Editing an antibody Fv against an HxlR family regulator

The target is an HxlR family transcriptional regulator from Actinoalloteichus: MVLHALRDGPRRPVELRATIGGVSTKVLLETLQRLNRDALLRREAHDRPPGVDYALTELGRSLLPALDALSGWADEHGAEIATAQEAADGRDRRS

Starting Fv (heavy chain H:, light chain L:, each numbered sequentially; target residues have no prefix): VH: QVQLVQSGAEVKKPGSSVKVSCKASGGIFSNGAISWVRQAPGQGLEWMGGITIINGRTNYAQKFQGRVTITADESTSTAYMELSSLRSEDTAVYYCARNNWFTGALRFWGQGTLVTVSS VL: DIQMTQSPSSLSASVGDRVTITCRASQSIYKNLNWYQQKPGKAPKLLIYAASFLKSGVPSRFSGSGSGTDFTLTISSLQPEDFATYYCQQSGYYTSTFGQGTKVEIK

All structures and binding outcomes here are computed predictions, and none comes from an assay.

1. With H:F102->H, the Fv is predicted to bind about as tightly as before, so the starting design remains the template. In CDR-H3, the phenylalanine rests against target L64, L67, D68 and S71 and makes a backbone hydrogen bond to R7. The smaller, more polar histidine only grazes target H4, while H:R98 adds packing against D75. The contacts leave it unclear why so much loss is tolerated.

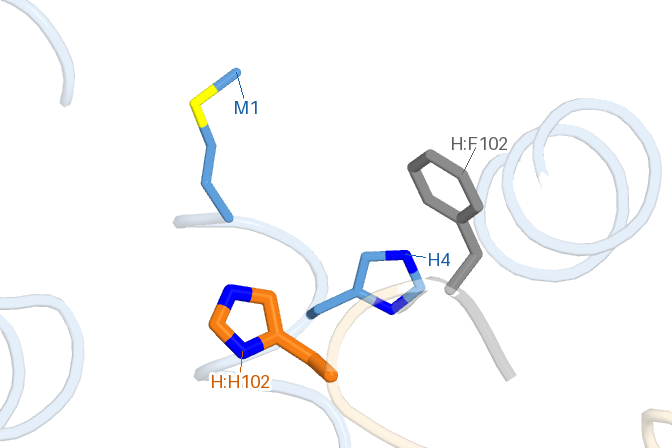
H:F102->H near target M1 and H4, with the old binder laid onto the new pose, the old side chain gray, the new one orange and target residues blue. In every panel, a dashed line is a polar contact in that particular model; the text follows the consensus of the predictions, so the two can differ.

2. L:Y93->W and L:Y94->G give a variant predicted to bind more weakly. In the template, these CDR-L3 tyrosines cover target H4, A5, R11 and T19 and hydrogen-bond to D8 and T19. The variant cannot be placed reliably. Tryptophan may be too bulky, or glycine may give up needed packing and loosen the loop.

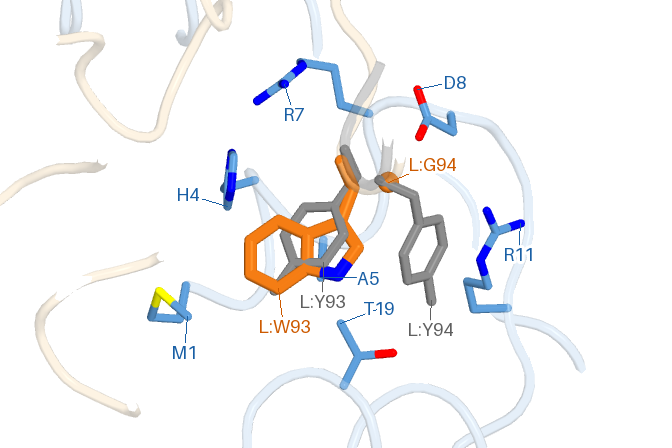
L:Y93->W and L:Y94->G, with target H4, A5, D8, R11 and T19.

3. Pairing H:F102->Y with L:G92->R weakens predicted binding, and no dependable pose emerges. Tyrosine adds a hydroxyl to a ring that faced two target leucines. Arginine adds a long, positive side chain where the CDR-L3 backbone bonded to R7, itself positive. Either could be responsible.

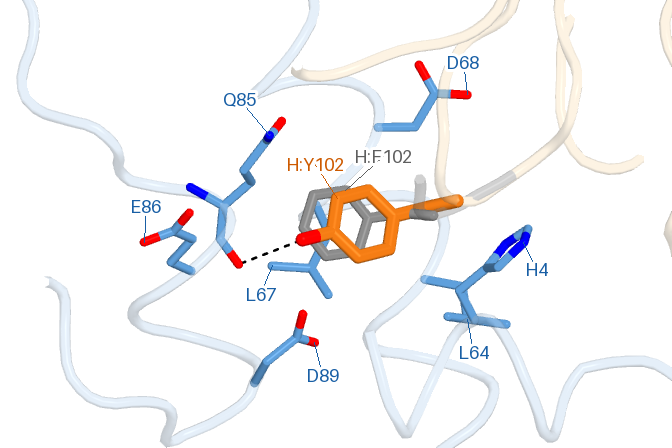
H:F102->Y, with target H4, L64, L67 and D68.

4. The variant carrying H:N55->R and H:N100->Y is predicted to bind more tightly and becomes the template. In CDR-H2, arginine keeps the hydrogen bond to the backbone of I20. In CDR-H3, the asparagine touched S71, whereas tyrosine lies against D68, and H:W101 and H:F102 both gain backbone hydrogen bonds to that aspartate. This closer grip may outweigh the losses, including the salt bridge from H:R107 to D68, though neither edit can be credited alone.

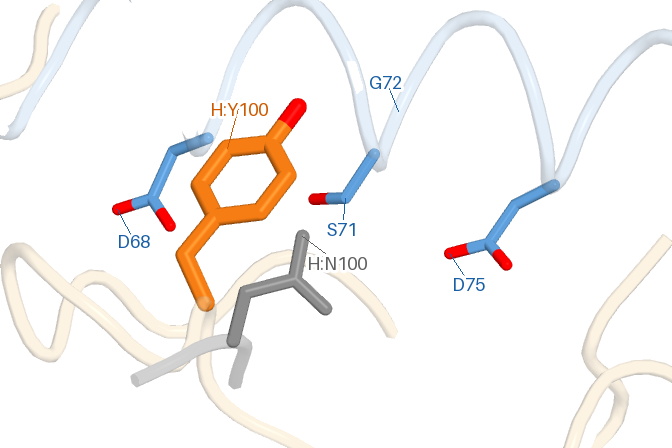
H:N100->Y, with target D68, S71, G72 and D75.

5. Together, H:Y100->R, H:W101->F and L:S91->V weaken predicted binding. Arginine stays against D68 and adds a salt bridge to D75, but phenylalanine, lying against target M1 and H4, lacks the tryptophan's backbone bond to D68. In CDR-L3, valine loses the backbone bond to R7. The new charge pair apparently cannot make up for what is lost.

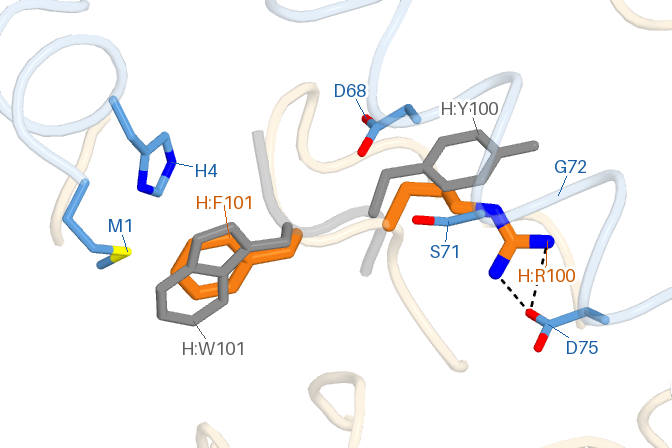
H:Y100->R and H:W101->F, with target M1, H4, D68 and D75.

6. With H:W101->N and L:Y49->R, the Fv is predicted to bind much more weakly. The tryptophan lay against target H4, and the framework tyrosine against P65. There is no trustworthy pose to inspect, but a flexible, charged arginine seems a poor substitute for an aromatic face on proline. The asparagine's share is unknown.

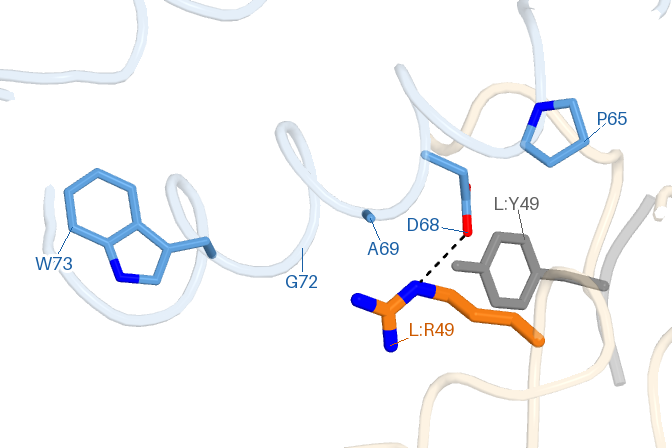
L:Y49->R, with target P65, D68 and A69.

7. H:R107->Y plus L:Y49->W is predicted to bind more weakly. Tyrosine cannot reproduce the salt bridge that this CDR-H3 arginine makes with E76 in the template, and tryptophan needs more room beside P65. Both explanations are tentative because the variant's placement is uncertain.

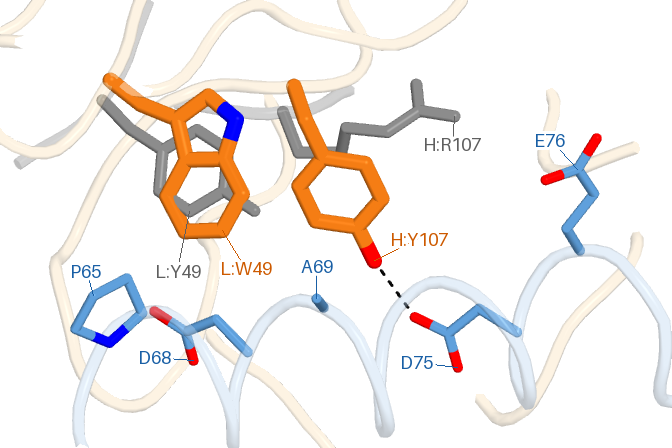
H:R107->Y and L:Y49->W, with target P65, D68, D75 and E76.

8. H:F102->H, tried alone on the current template, is predicted to bind much more weakly. Here phenylalanine contacts target M1, H4, L64, L67 and D68, with backbone bonds to R7 and D68, while the histidine variant has no convincing pose. Since the same edit is neutral in variant 1, its cost seems to depend on the surrounding loops.

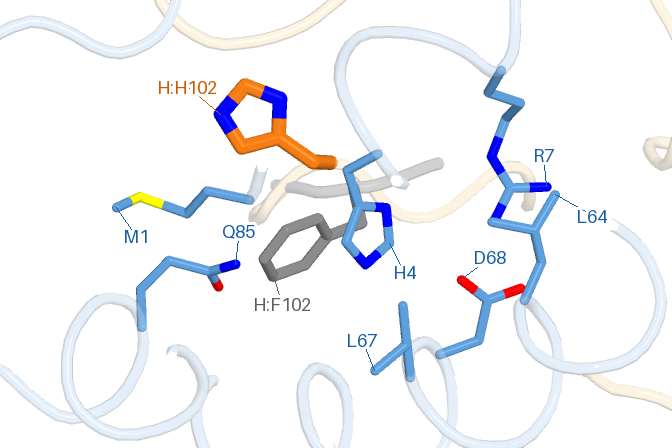
H:F102->H, with target M1, H4, R7, L64, L67 and D68.

9. A single edit, H:T103->I, makes predicted binding much weaker. This CDR-H3 threonine sits against L64, P65 and D68 and bonds to D68 through both backbone and side chain. Isoleucine is larger and has no hydroxyl, so it probably deprives the carboxylate of a partner and crowds the site, although no reliable pose confirms this.

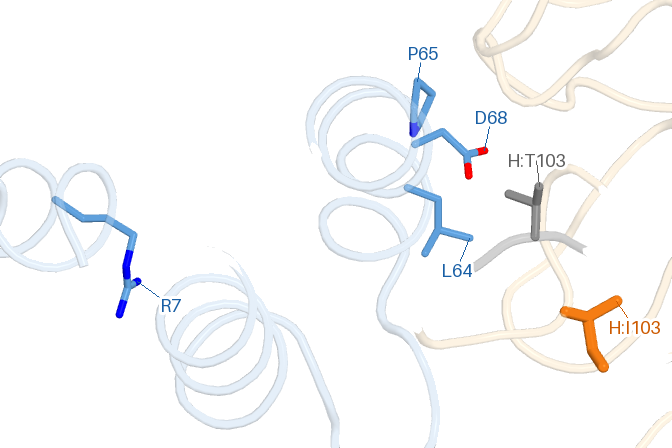
H:T103->I, with target R7, L64, P65 and D68.

10. The combination of H:R57->Y and L:Y30->R is predicted to bind much more weakly, with its position on the target unresolved. The CDR-H2 arginine bonded to the backbone of T19, and the CDR-L1 tyrosine lay across D8, G9 and R61. Losing that ring and bringing a positive charge near R61 may hurt, but the heavy-chain edit could contribute too.

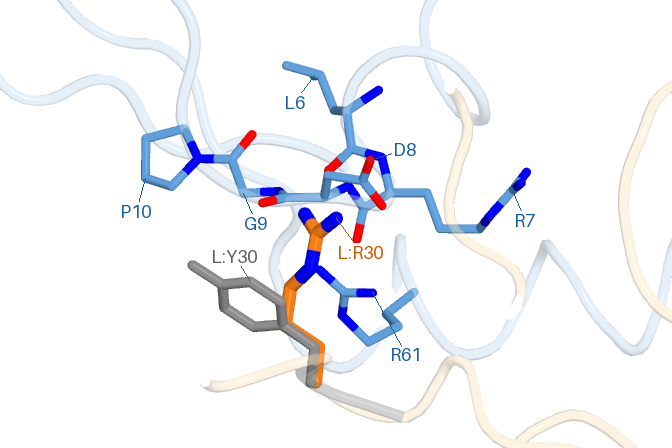
L:Y30->R near target D8, G9 and R61, with the variant laid onto the template's pose.

11. Combining H:G27->V with H:F102->H gives tighter predicted binding, and both edits enter the template. Histidine keeps the packing against target H4, L64, L67 and D68 and both backbone bonds, and adds a side-chain hydrogen bond to D68. Only the CDR-H1 valine separates this design from variant 8, so it accounts for the reversal. Contacts do not explain how, since valine, like glycine, merely brushes D75. It may restrain its loop in a helpful shape.

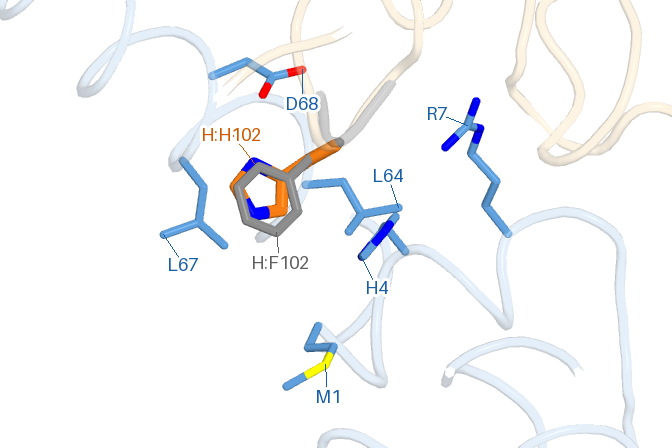
H:F102->H, with target H4, R7, L64, L67 and D68.

12. With H:Y100->R and H:T103->Y, the variant is predicted to bind much more weakly and cannot be positioned with confidence. Both original residues contact D68. Tyrosine has a hydroxyl, but probably holds it too far out to replace threonine's. As in variant 9, the result suggests that H:103 needs a small hydrogen-bond donor.

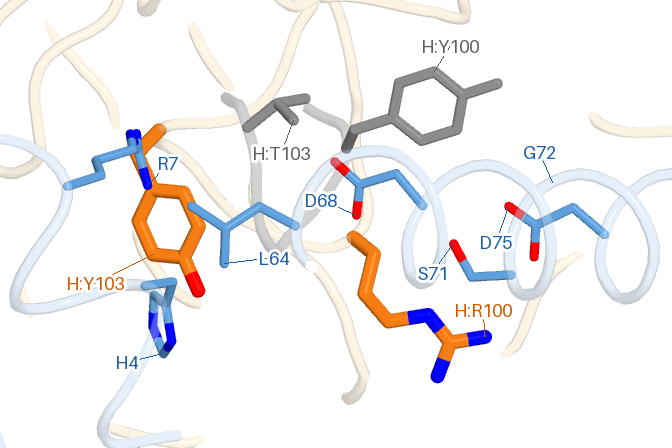
H:Y100->R and H:T103->Y near target L64, D68 and D75, with the variant laid onto the template's pose.

13. On its own, H:W101->T is predicted to bind more tightly and is carried forward. Threonine gives up the tryptophan's packing against target H4 but retains the backbone bond to D68. The large ring is thus dispensable here, and a compact, beta-branched residue may support the loop's shape better. Small size is no guarantee, given that variant 6 includes asparagine at this position.

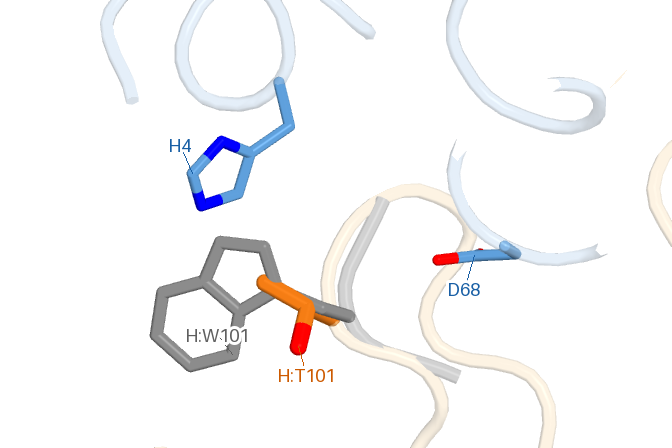
H:W101->T, with target H4 and D68.

14. L:Y30->R together with L:Y93->R makes predicted binding much weaker. The first tyrosine covered D8, G9 and R61, while the second covered target H4, A5 and T19 and made a backbone bond to D8. No credible pose results. Although D8 is acidic, two arginines probably replace the flat rings poorly and may be repelled by R7 and R61.

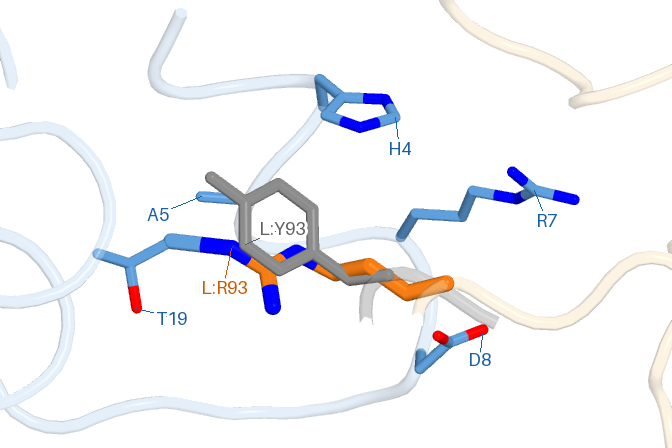
L:Y93->R, with target H4, A5, R7, D8 and T19.

15. The variant with H:R57->D, H:F108->Y and L:S56->Q is predicted to bind more tightly and takes over as the template. At the end of CDR-H3, tyrosine preserves the packing against D75 and adds a hydrogen bond to it, and framework H:V2 gains contact there too. Meanwhile, H:57 loses its bonds to the backbone of A18 and T19, L:56 in CDR-L2 loses its bond to E76, and H:R107 loses a salt bridge to D75. The new hydroxyl is a plausible source of the gain, but it is not tested separately.

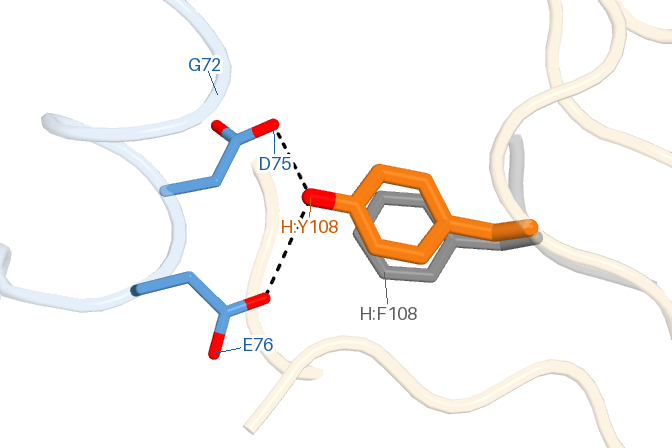
H:F108->Y, with target G72, D75 and E76.

16. Introducing H:G26->L, L:A50->L and L:Y93->K leaves the Fv predicted to bind much more weakly, without a dependable pose. The CDR-H1 glycine had no consistent target contact, the CDR-L2 alanine touched P65, and the tyrosine lay over target H4, A5 and T19. Leucine may crowd the proline, and lysine may miss the aromatic packing.

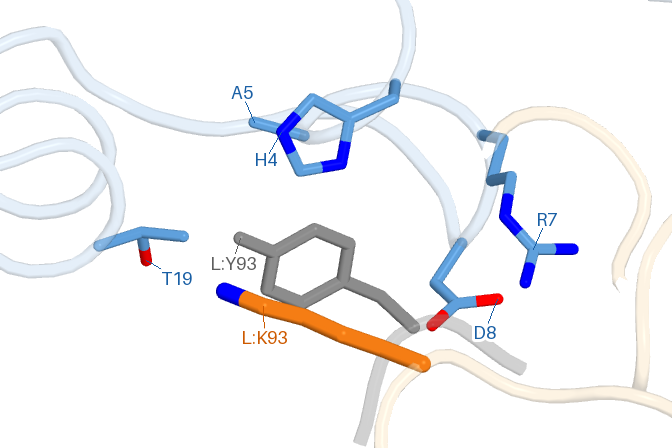
L:Y93->K, with target H4, A5, D8 and T19.

17. H:D57->H with L:K31->W is predicted to bind more weakly. Histidine, like aspartate, only skims the target near T19. In CDR-L1, lysine hardly reached R61, whereas tryptophan presses against R61 and S62, and neighboring L:N32 loses its hydrogen bond to D8. The extra packing may come at the expense of a more useful polar contact.

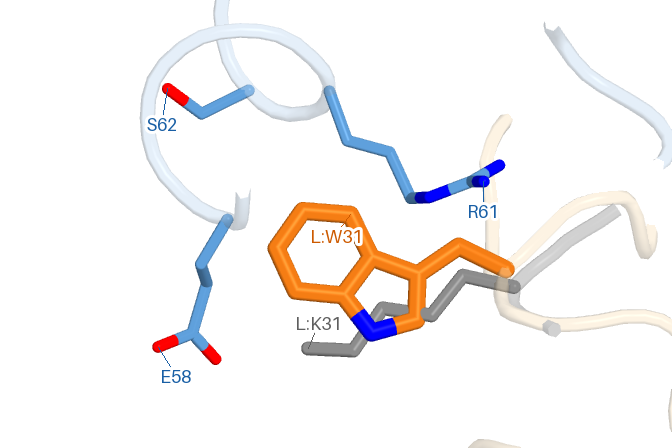
L:K31->W, with target E58, R61 and S62.

18. H:Y100->K and L:G92->Y produce much weaker predicted binding. The heavy-chain tyrosine rested on D68 and G72, and the glycine made a backbone bond to R7. With the new pose uncertain, lost ring packing and crowding near R7 are both possible causes. Crowding would also fit variant 3.

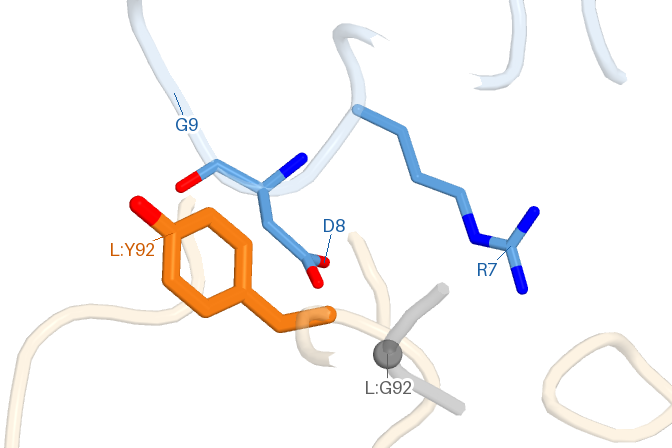
L:G92->Y near target R7, D8 and G9, with the variant laid onto the template's pose.

The best design overall is variant 15, which is predicted to bind much more tightly than the starting Fv, with moderate confidence in its modelled interface. It carries H:G27->V, H:N55->R, H:R57->D, H:N100->Y, H:W101->T, H:F102->H, H:F108->Y and L:S56->Q.

Its sequence is: VH: QVQLVQSGAEVKKPGSSVKVSCKASGVIFSNGAISWVRQAPGQGLEWMGGITIIRGDTNYAQKFQGRVTITADESTSTAYMELSSLRSEDTAVYYCARNYTHTGALRYWGQGTLVTVSS VL: DIQMTQSPSSLSASVGDRVTITCRASQSIYKNLNWYQQKPGKAPKLLIYAASFLKQGVPSRFSGSGSGTDFTLTISSLQPEDFATYYCQQSGYYTSTFGQGTKVEIK

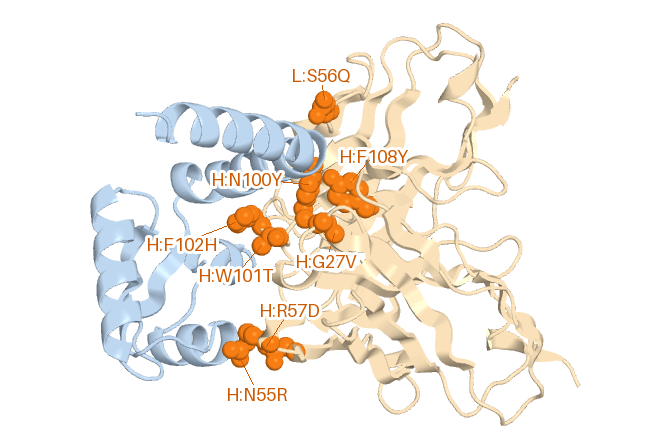
The whole final complex, with the target pale blue, the binder pale orange and side chains that differ from the start as orange spheres.

The predictions favor a CDR-H3 that surrounds target D68 with hydrogen bonds while covering L64, P65 and L67. That means threonine at H:103, a residue such as threonine at H:101 that preserves the backbone bond, and tyrosine at H:100. Histidine suits H:102 when accompanied by valine at H:27. Further along the target helix, H:Y108 offers D75 a hydroxyl and H:R107 pairs with E76. Elsewhere, H:R55 bonds to the backbone of I20.

On the light chain, the predictions favor keeping the tyrosines at L:30, L:93 and L:94, the rings of L:Y49 and L:F53 with small L:A50 around P65, and the hydrogen bonds from L:N32, L:S91 and L:G92 around R7 and D8. They disfavor bulk at H:103 or L:92, and arginine or lysine in place of interface tyrosines, although most of that evidence comes from combined edits. An added salt bridge or a larger ring appears to be a poor trade when it costs hydrogen bonds to R7, D8 or D68.